# Substitutions in a nanobody against a RelE/StbE family toxin

The target was a bacterial type II toxin-antitoxin system mRNA interferase toxin of the RelE/StbE family.

Target sequence: MRQSVFTNKFRKDYKLCAKRGWRLGRLQNAIRLIENDADVPDALRPHKLAGAYSGYWECHIAPDWLLIYWLDDEANTVVFERTGSHADLFG

Starting nanobody, numbered sequentially along the chain: QVQLQESGGGLVQAGGSLRLSCAASGSLRNVDVMGWYRQAPGKQRELVAAITFVGNTDYANSVKGRFTISRDNAANTVYLQMNSLKPEDTAVYYCNVFAESIRSGLQLYWGQGTQVTVSS

Co-folded model of the target and the binder:
Amino acid sequence: MRQSVFTNKFRKDYKLCAKRGWRLGRLQNAIRLIENDADVPDALRPHKLAGAYSGYWECHIAPDWLLIYWLDDEANTVVFERTGSHADLFG
Amino acid sequence: QVQLQESGGGLVQAGGSLRLSCAASGSLRNVDVMGWYRQAPGKQRELVAAITFVGNTDYANSVKGRFTISRDNAANTVYLQMNSLKPEDTAVYYCNVFAESIRSGLQLYWGQGTQVTVSS
């Protein structure tokens, strides 16, 4: 089981999702699954990012709701970097 | 420090009902998501139900129509009304809270768990 770390950017993204009334219970469940297991469920469609996000993972909380994270194996932690729509994160 | 206090578990006959409660207390800025997970022996911990501050709910398919989640935002307390209980509902039920504390910022918090046993 990994320890979760939430960045300041994630906290701002999270508050925006909350303000929009998005189903934060789904985000919470995805975070739990990533904490507990090296193998994230296929339903979240996890994949590695490239380029400026090399070393990061992306998964899908919902069709246009992304969660970006990276794994710090040395510290046994998962760092949640960003969450939100594709437009929020990349637009 | 944030504390979760669970109550309401126990032994009940199949077809019976139980009501679980979990109160979150401590140095909290806000409690965004409250929910219940369960873990049966030899199984992975699974989501049962979750409720956001504004009242949006999510349920596991196995409990829809039988379980109802609700919350009292003023008391930071979440409830799980469990009706028409079945032996397969037997598990340790865990309160889970996604909340921002004054000291630690955004965190996931877990209760200690309460045993629910449904006999046939």

Structures and binding changes alike were computed rather than measured, with each outcome reflecting how a structure prediction model rated the mutant's interface.

## CDR1 and the hydrophobic face of CDR3

Predicted affinity fell when D32G/S104Y was introduced into the starting design. In CDR1, D32 had rested against target Y14 and hydrogen bonded to it, whereas S104 in CDR3 only grazed target R11. The mutant could not be placed reliably on the target. Glycine has no side chain to make the hydrogen bond, a plausible cause, although the bulky new tyrosine may also have contributed.

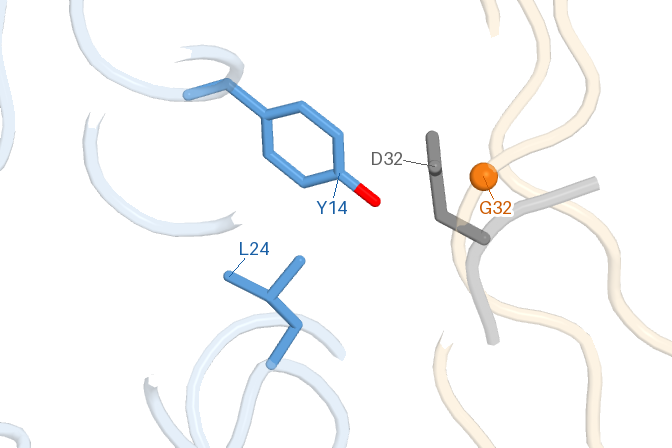
D32G near target Y14 and L24, with the old residue in gray, the new one in orange and the target's residues in blue. In every panel, a dashed line is a polar contact in that particular model; some don't hold up in repeat predictions, and the text doesn't count them.

D32S/L108V also gave weaker predicted binding than the starting design. It shortened both the binder's partner for target Y14 and the CDR3 leucine that lay against target Q28 and I31. No dependable binding geometry emerged, so it could only be inferred that one or both smaller side chains fell short of these helical residues.

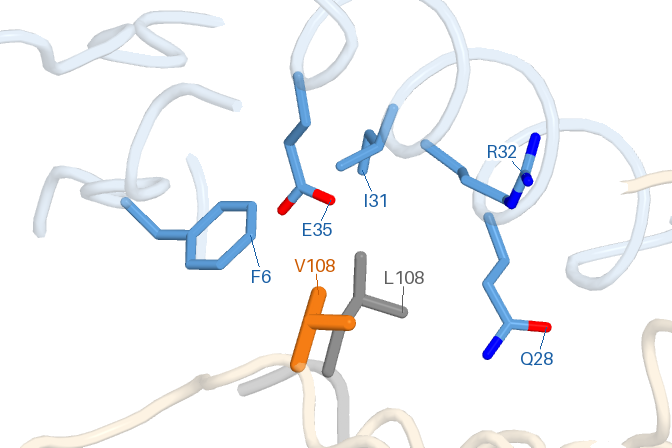
L108V with target F6, Q28, I31, R32 and E35.

The predicted effect of V33I/F98L was negative. V33 in CDR1 had contacted target L24 and Q28, and the ring of F98 in CDR3 had sat among target F6, Y14, Q28 and I31. Leucine is hydrophobic but lacks a flat aromatic face and might fill that site less well. The mutant's placement was uncertain, however, and the loss could not be assigned to either substitution.

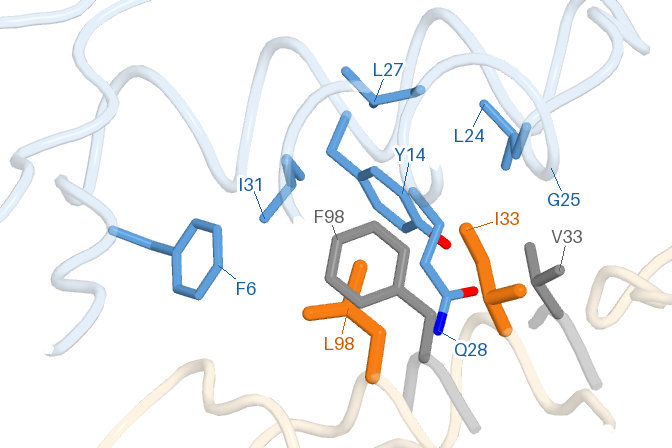
V33I and F98L with target residues including F6, Y14, L24, Q28 and I31.

V33I alone lowered predicted affinity relative to the starting design. One added methylene group beside target L24 and Q28 was enough to leave the complex poorly defined, suggesting a fit sensitive to side-chain shape. The preceding loss therefore did not require any contribution from F98L.

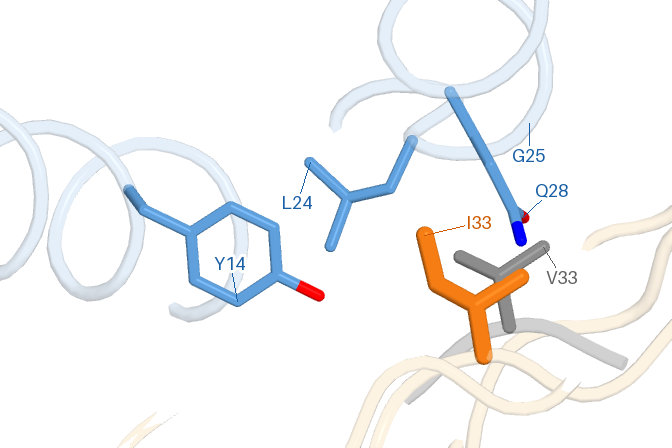
V33I beside target Y14, L24, G25 and Q28.

With V33M/N56S, predicted binding was again weaker. Methionine put a long, flexible chain where the compact valine had met target L24 and Q28. In CDR2, serine shortened a residue that had hydrogen bonded to the backbone of target G21, in a loop. Either could have disturbed the fit, and no reliable structure was available to distinguish them.

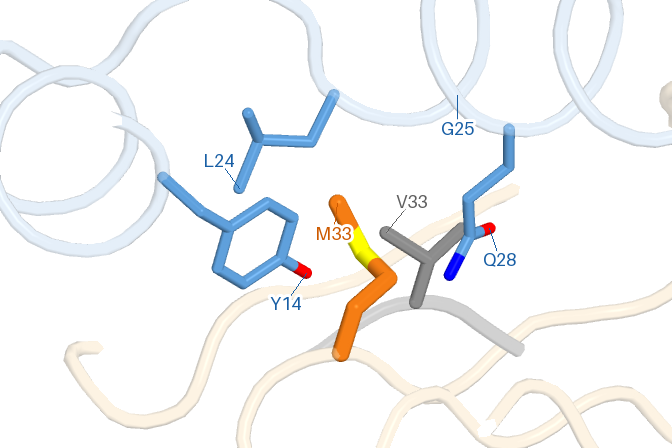
V33M beside target Y14, L24, G25 and Q28.

L106A/L108T reduced predicted affinity, leaving the starting design as the current lead. L106 in CDR3 had covered target F6, F10, R11 and Y14, while L108 met target Q28 and I31. Alanine and threonine offer much less nonpolar surface to these aromatic and aliphatic groups, which may explain why the mutant found no clear position on the target.

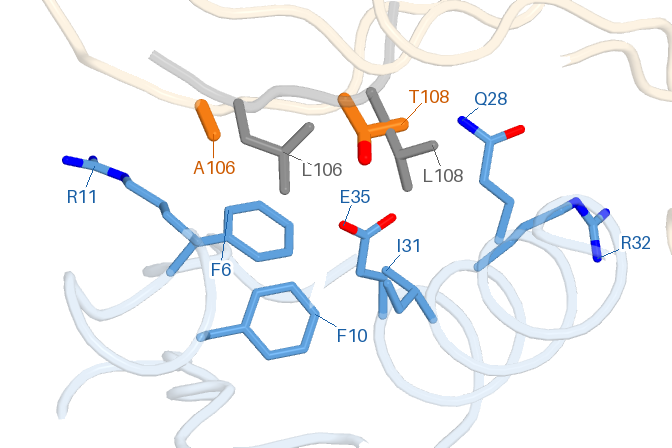
L106A and L108T with target residues including F6, F10, R11, Q28 and I31.

## The flanks of CDR3 and adjoining contacts

Predicted affinity rose with V97I/Q107R, which became the current lead. Both CDR3 positions were marginal to the interface. V97 had brushed target Q28, and I97 made no persistent contact; Q107 had brushed target F6, and R107 lightly touched both Q3 and F6 on a target strand. These contacts did not explain the gain, though an indirect effect on CDR3 conformation was possible.

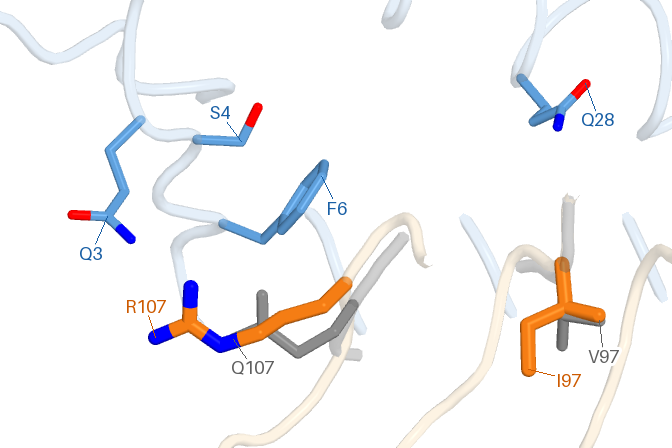
V97I and Q107R with target Q3, S4, F6 and Q28.

Added to this lead, V33I had a strongly negative predicted effect. Valine had been in contact with target L24, and the isoleucine mutant had no well-defined docking arrangement. The new CDR3 residues evidently had not made the larger side chain any easier to accommodate.

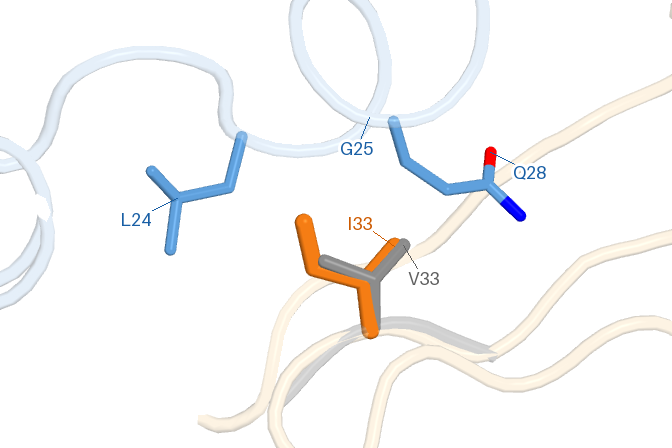
V33I, superimposed on the current lead's pose, with target L24, G25 and Q28.

S104W/L108V weakened predicted binding relative to the current lead. S104 had made no lasting contact, and tryptophan, despite its size, only skimmed target R11. L108 had lain against target Q28, I31 and R32, whereas V108 made just glancing contact with target F6 and E35. Lost packing along that helix seemed the likelier cause, although neither substitution was tested alone.

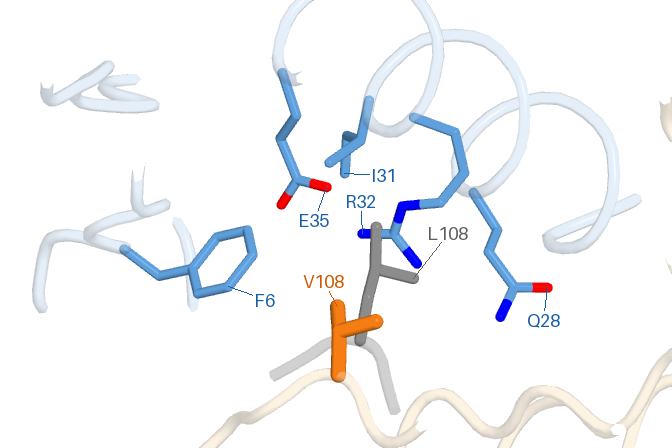
L108V among target F6, Q28, I31, R32 and E35.

T57I/R107K left predicted affinity essentially unchanged and was not carried forward. In CDR2, isoleucine grazed target R23 much as threonine had. Lysine retained the positive charge at binder position 107 and a faint contact with target F6, though not the one with Q3. Such small differences were consistent with both side chains lying at the rim.

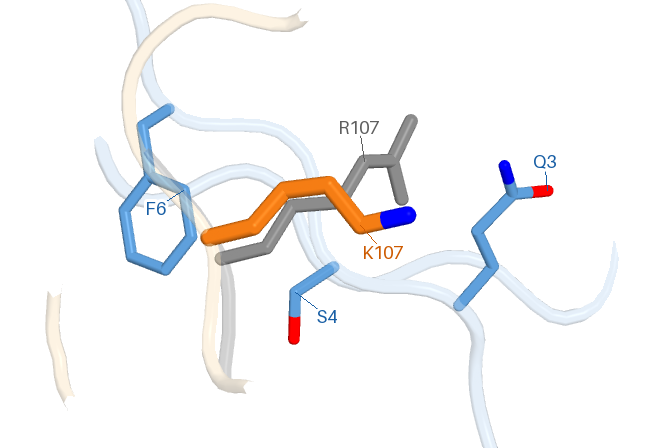
R107K near target Q3, S4 and F6.

Predicted affinity fell sharply with D32N/L106E. Asparagine removed the charge from the binder's hydrogen-bond partner for target Y14, and glutamate replaced a leucine nestled against target F6, F10 and Y14. Burying a carboxylate among aromatic rings is generally costly because it must shed water. That was a reasonable explanation, but the mutant's placement was unreliable and D32N may have shared responsibility.

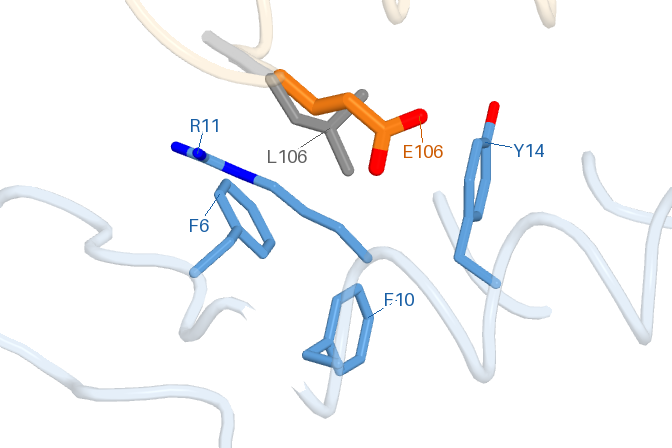
L106E, superimposed on the current lead's pose, with target F6, F10, R11 and Y14.

The single substitution N96T had a negative predicted effect. At the base of CDR3, threonine preserved the hydrogen bond that asparagine had made to target Q28, but binder L108 lost its contact with target I31. The shorter, branched side chain may have kept the bond at the price of shifting nearby packing.

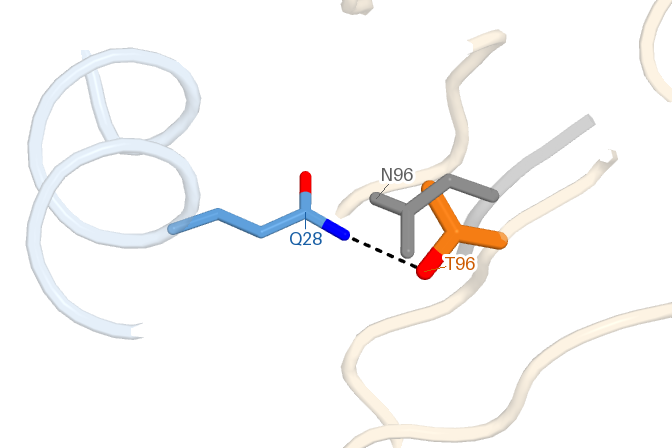
N96T next to target Q28.

## CDR2 and the contacts around target L24 and Q28

V33L/D58E gave weaker predicted binding than the current lead. V33 had touched target L24, while D58 in CDR2 lay against target R23 and formed a salt bridge with it. Both replacements conserved the chemistry and added a methylene group, yet no convincing complex was obtained. Side-chain geometry thus appeared to matter at one or both positions.

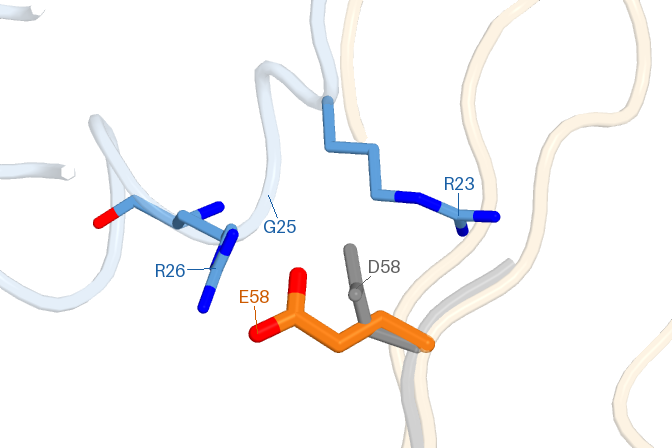
D58E, superimposed on the current lead's pose, with target R23, G25 and R26.

For V33T/T57K, the fall in predicted affinity was large. Threonine resembles valine in shape but would present a hydroxyl to the nonpolar target L24. Lysine would bring a positive charge near target R23, which T57 had only lightly touched. Either mismatch could have contributed, and the bound arrangement was too uncertain to tell.

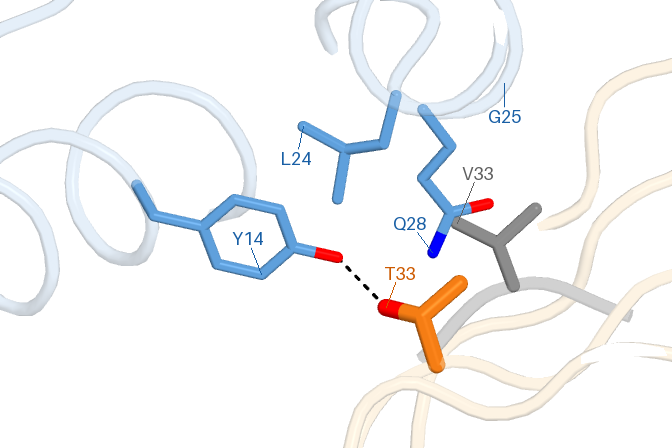
V33T beside target Y14, L24, G25 and Q28.

Predicted binding was also far weaker for T57Y/F98G. Glycine removed the entire ring that had linked target F6, Y14, Q28 and I31, and tyrosine added bulk at the edge near target R23. The mutant had no settled position on the target. Emptying so central a site was the more plausible cause, although the pair did not isolate it.

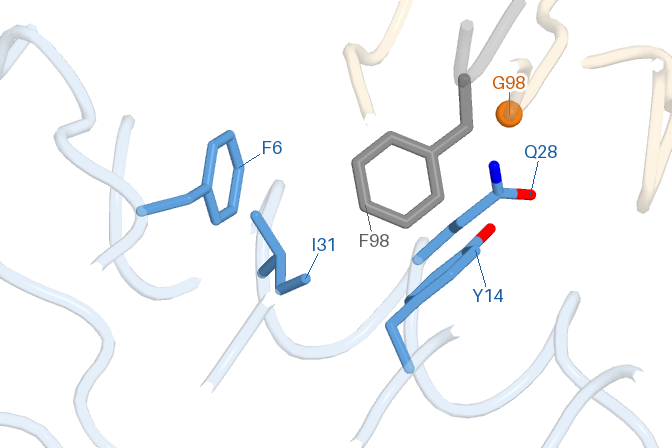
F98G with target F6, Y14, Q28 and I31.

T52D/L108I produced a large rise in predicted affinity and became the current lead. In CDR2, D52 kept threonine's contact with target L24 and added a hydrogen bond to its backbone. L24 lies at the start of a helix, where exposed backbone NH groups generally suit a carboxylate. Nearby, binder F53 gained contacts with target A18 and L24, and binder N56 with target G21. I108 met the same target residues as leucine had: Q28, I31 and R32. The pattern suggested that CDR2 had seated more closely, but the two substitutions were not tested separately.

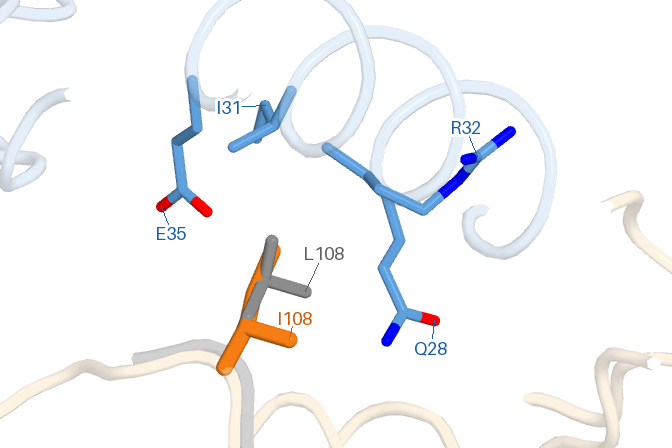
L108I with target Q28, I31, R32 and E35.

## The middle of the CDR3 loop and CDR1

The predicted effect of I102P was positive, and it was added to the current lead. Neither isoleucine nor proline at this CDR3 position made sustained contact with the target, so the contacts offered no explanation. Proline restricts backbone rotation and may have favored a loop shape suited to binding.

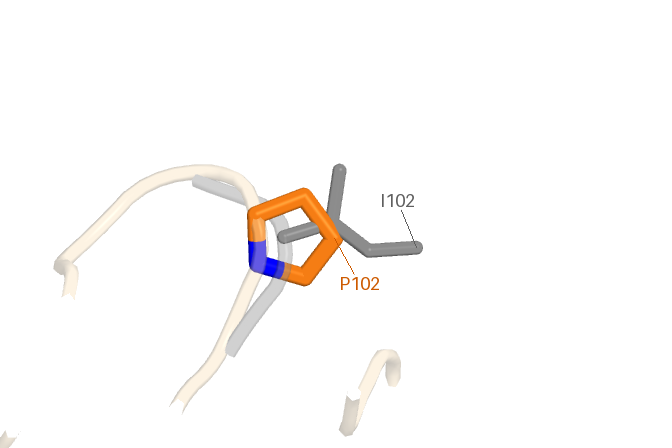
I102P, with no target residue close enough to be drawn.

In this background, V33I was about neutral for predicted binding and was not retained. Isoleucine contacted target L24 and Q28, as valine did. Binder V54 gained a contact with target K19, while binder D32 lost a salt bridge to target K15 and binder D52 lost its hydrogen bond to the target L24 backbone. Unlike the earlier designs, this lead seemed able to absorb the extra bulk by trading contacts.

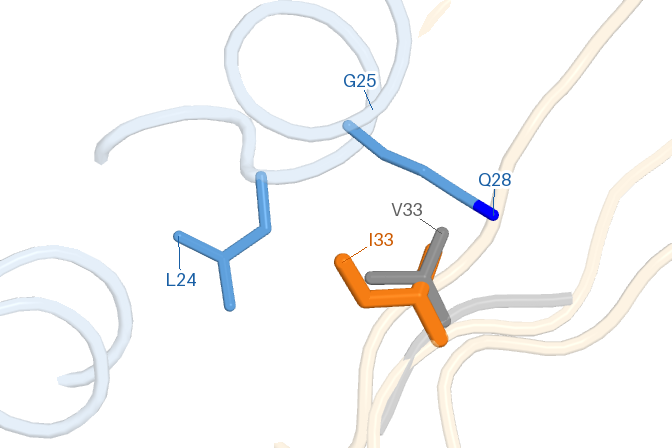
V33I beside target L24, G25 and Q28.

Predicted affinity held about steady with E100D, so the current lead kept its glutamate. Both acidic side chains formed a salt bridge from CDR3 to target R11, suggesting that charge mattered more than length here. Binder N96 gained a hydrogen bond to target Q28 without a clear net benefit.

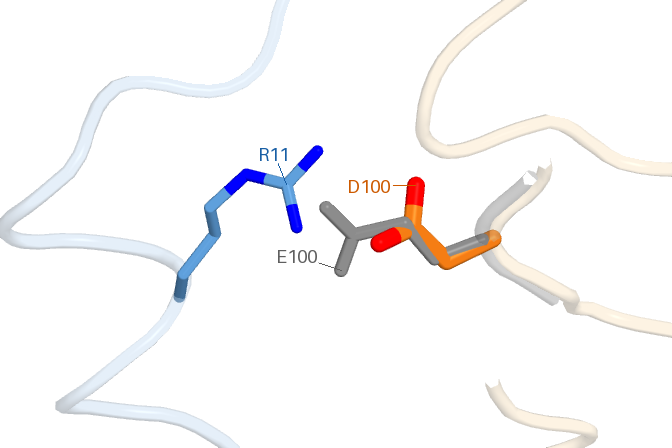
E100D next to target R11.

## The interface as a whole

The best design combined T52D/V97I/I102P/Q107R/L108I, and its predicted binding was far stronger than that of the starting nanobody, with a confidently modelled interface.

Final sequence: QVQLQESGGGLVQAGGSLRLSCAASGSLRNVDVMGWYRQAPGKQRELVAAIDFVGNTDYANSVKGRFTISRDNAANTVYLQMNSLKPEDTAVYYCNIFAESPRSGLRIYWGQGTQVTVSS

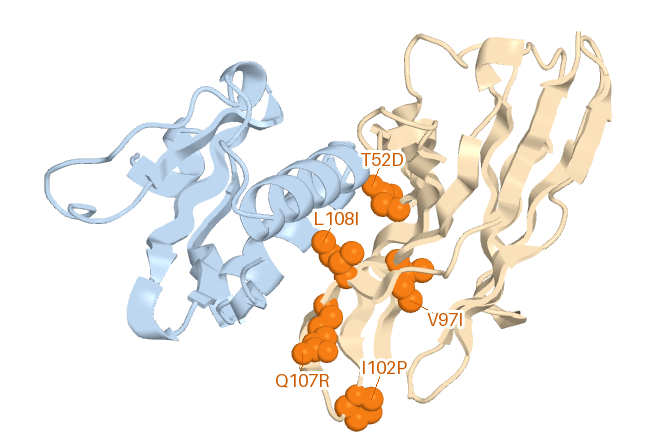
The final complex, with the target in pale blue, the binder in pale orange and the side chains that differ from the start as orange spheres.

The predictions favored a hydrophobic CDR3 face. It comprised aromatic F98 among target F6, Y14, Q28 and I31, leucine at binder position 106 against target F6, R11 and Y14, and isoleucine or leucine at 108 along target Q28, I31 and R32. Compact, nonpolar V33 covered target L24 and Q28, and no replacement improved on it. Framework residues Y37, L47 and W110, which were never varied, extended the interface over target N29 and R32.

Around this core, the favored design met a basic target surface with acidic side chains: D32 at target Y14 and K15, D58 at target R23 and R26, and glutamate or aspartate at binder position 100 facing target R11. In CDR2, D52 and N56 hydrogen bonded to the target backbone, beside nonpolar contacts from binder F53 and V54. Proline at 102 and the I97/R107 pair improved predicted binding with little or no direct contact.

The predictions disfavored threonine at binder position 96 and, in most backgrounds, a larger side chain at 33. On the less certain evidence of paired substitutions, they also argued against shrinking 98, 106 or 108, placing polar or charged groups at 33, 106 or 108, and giving up the aspartate at 32.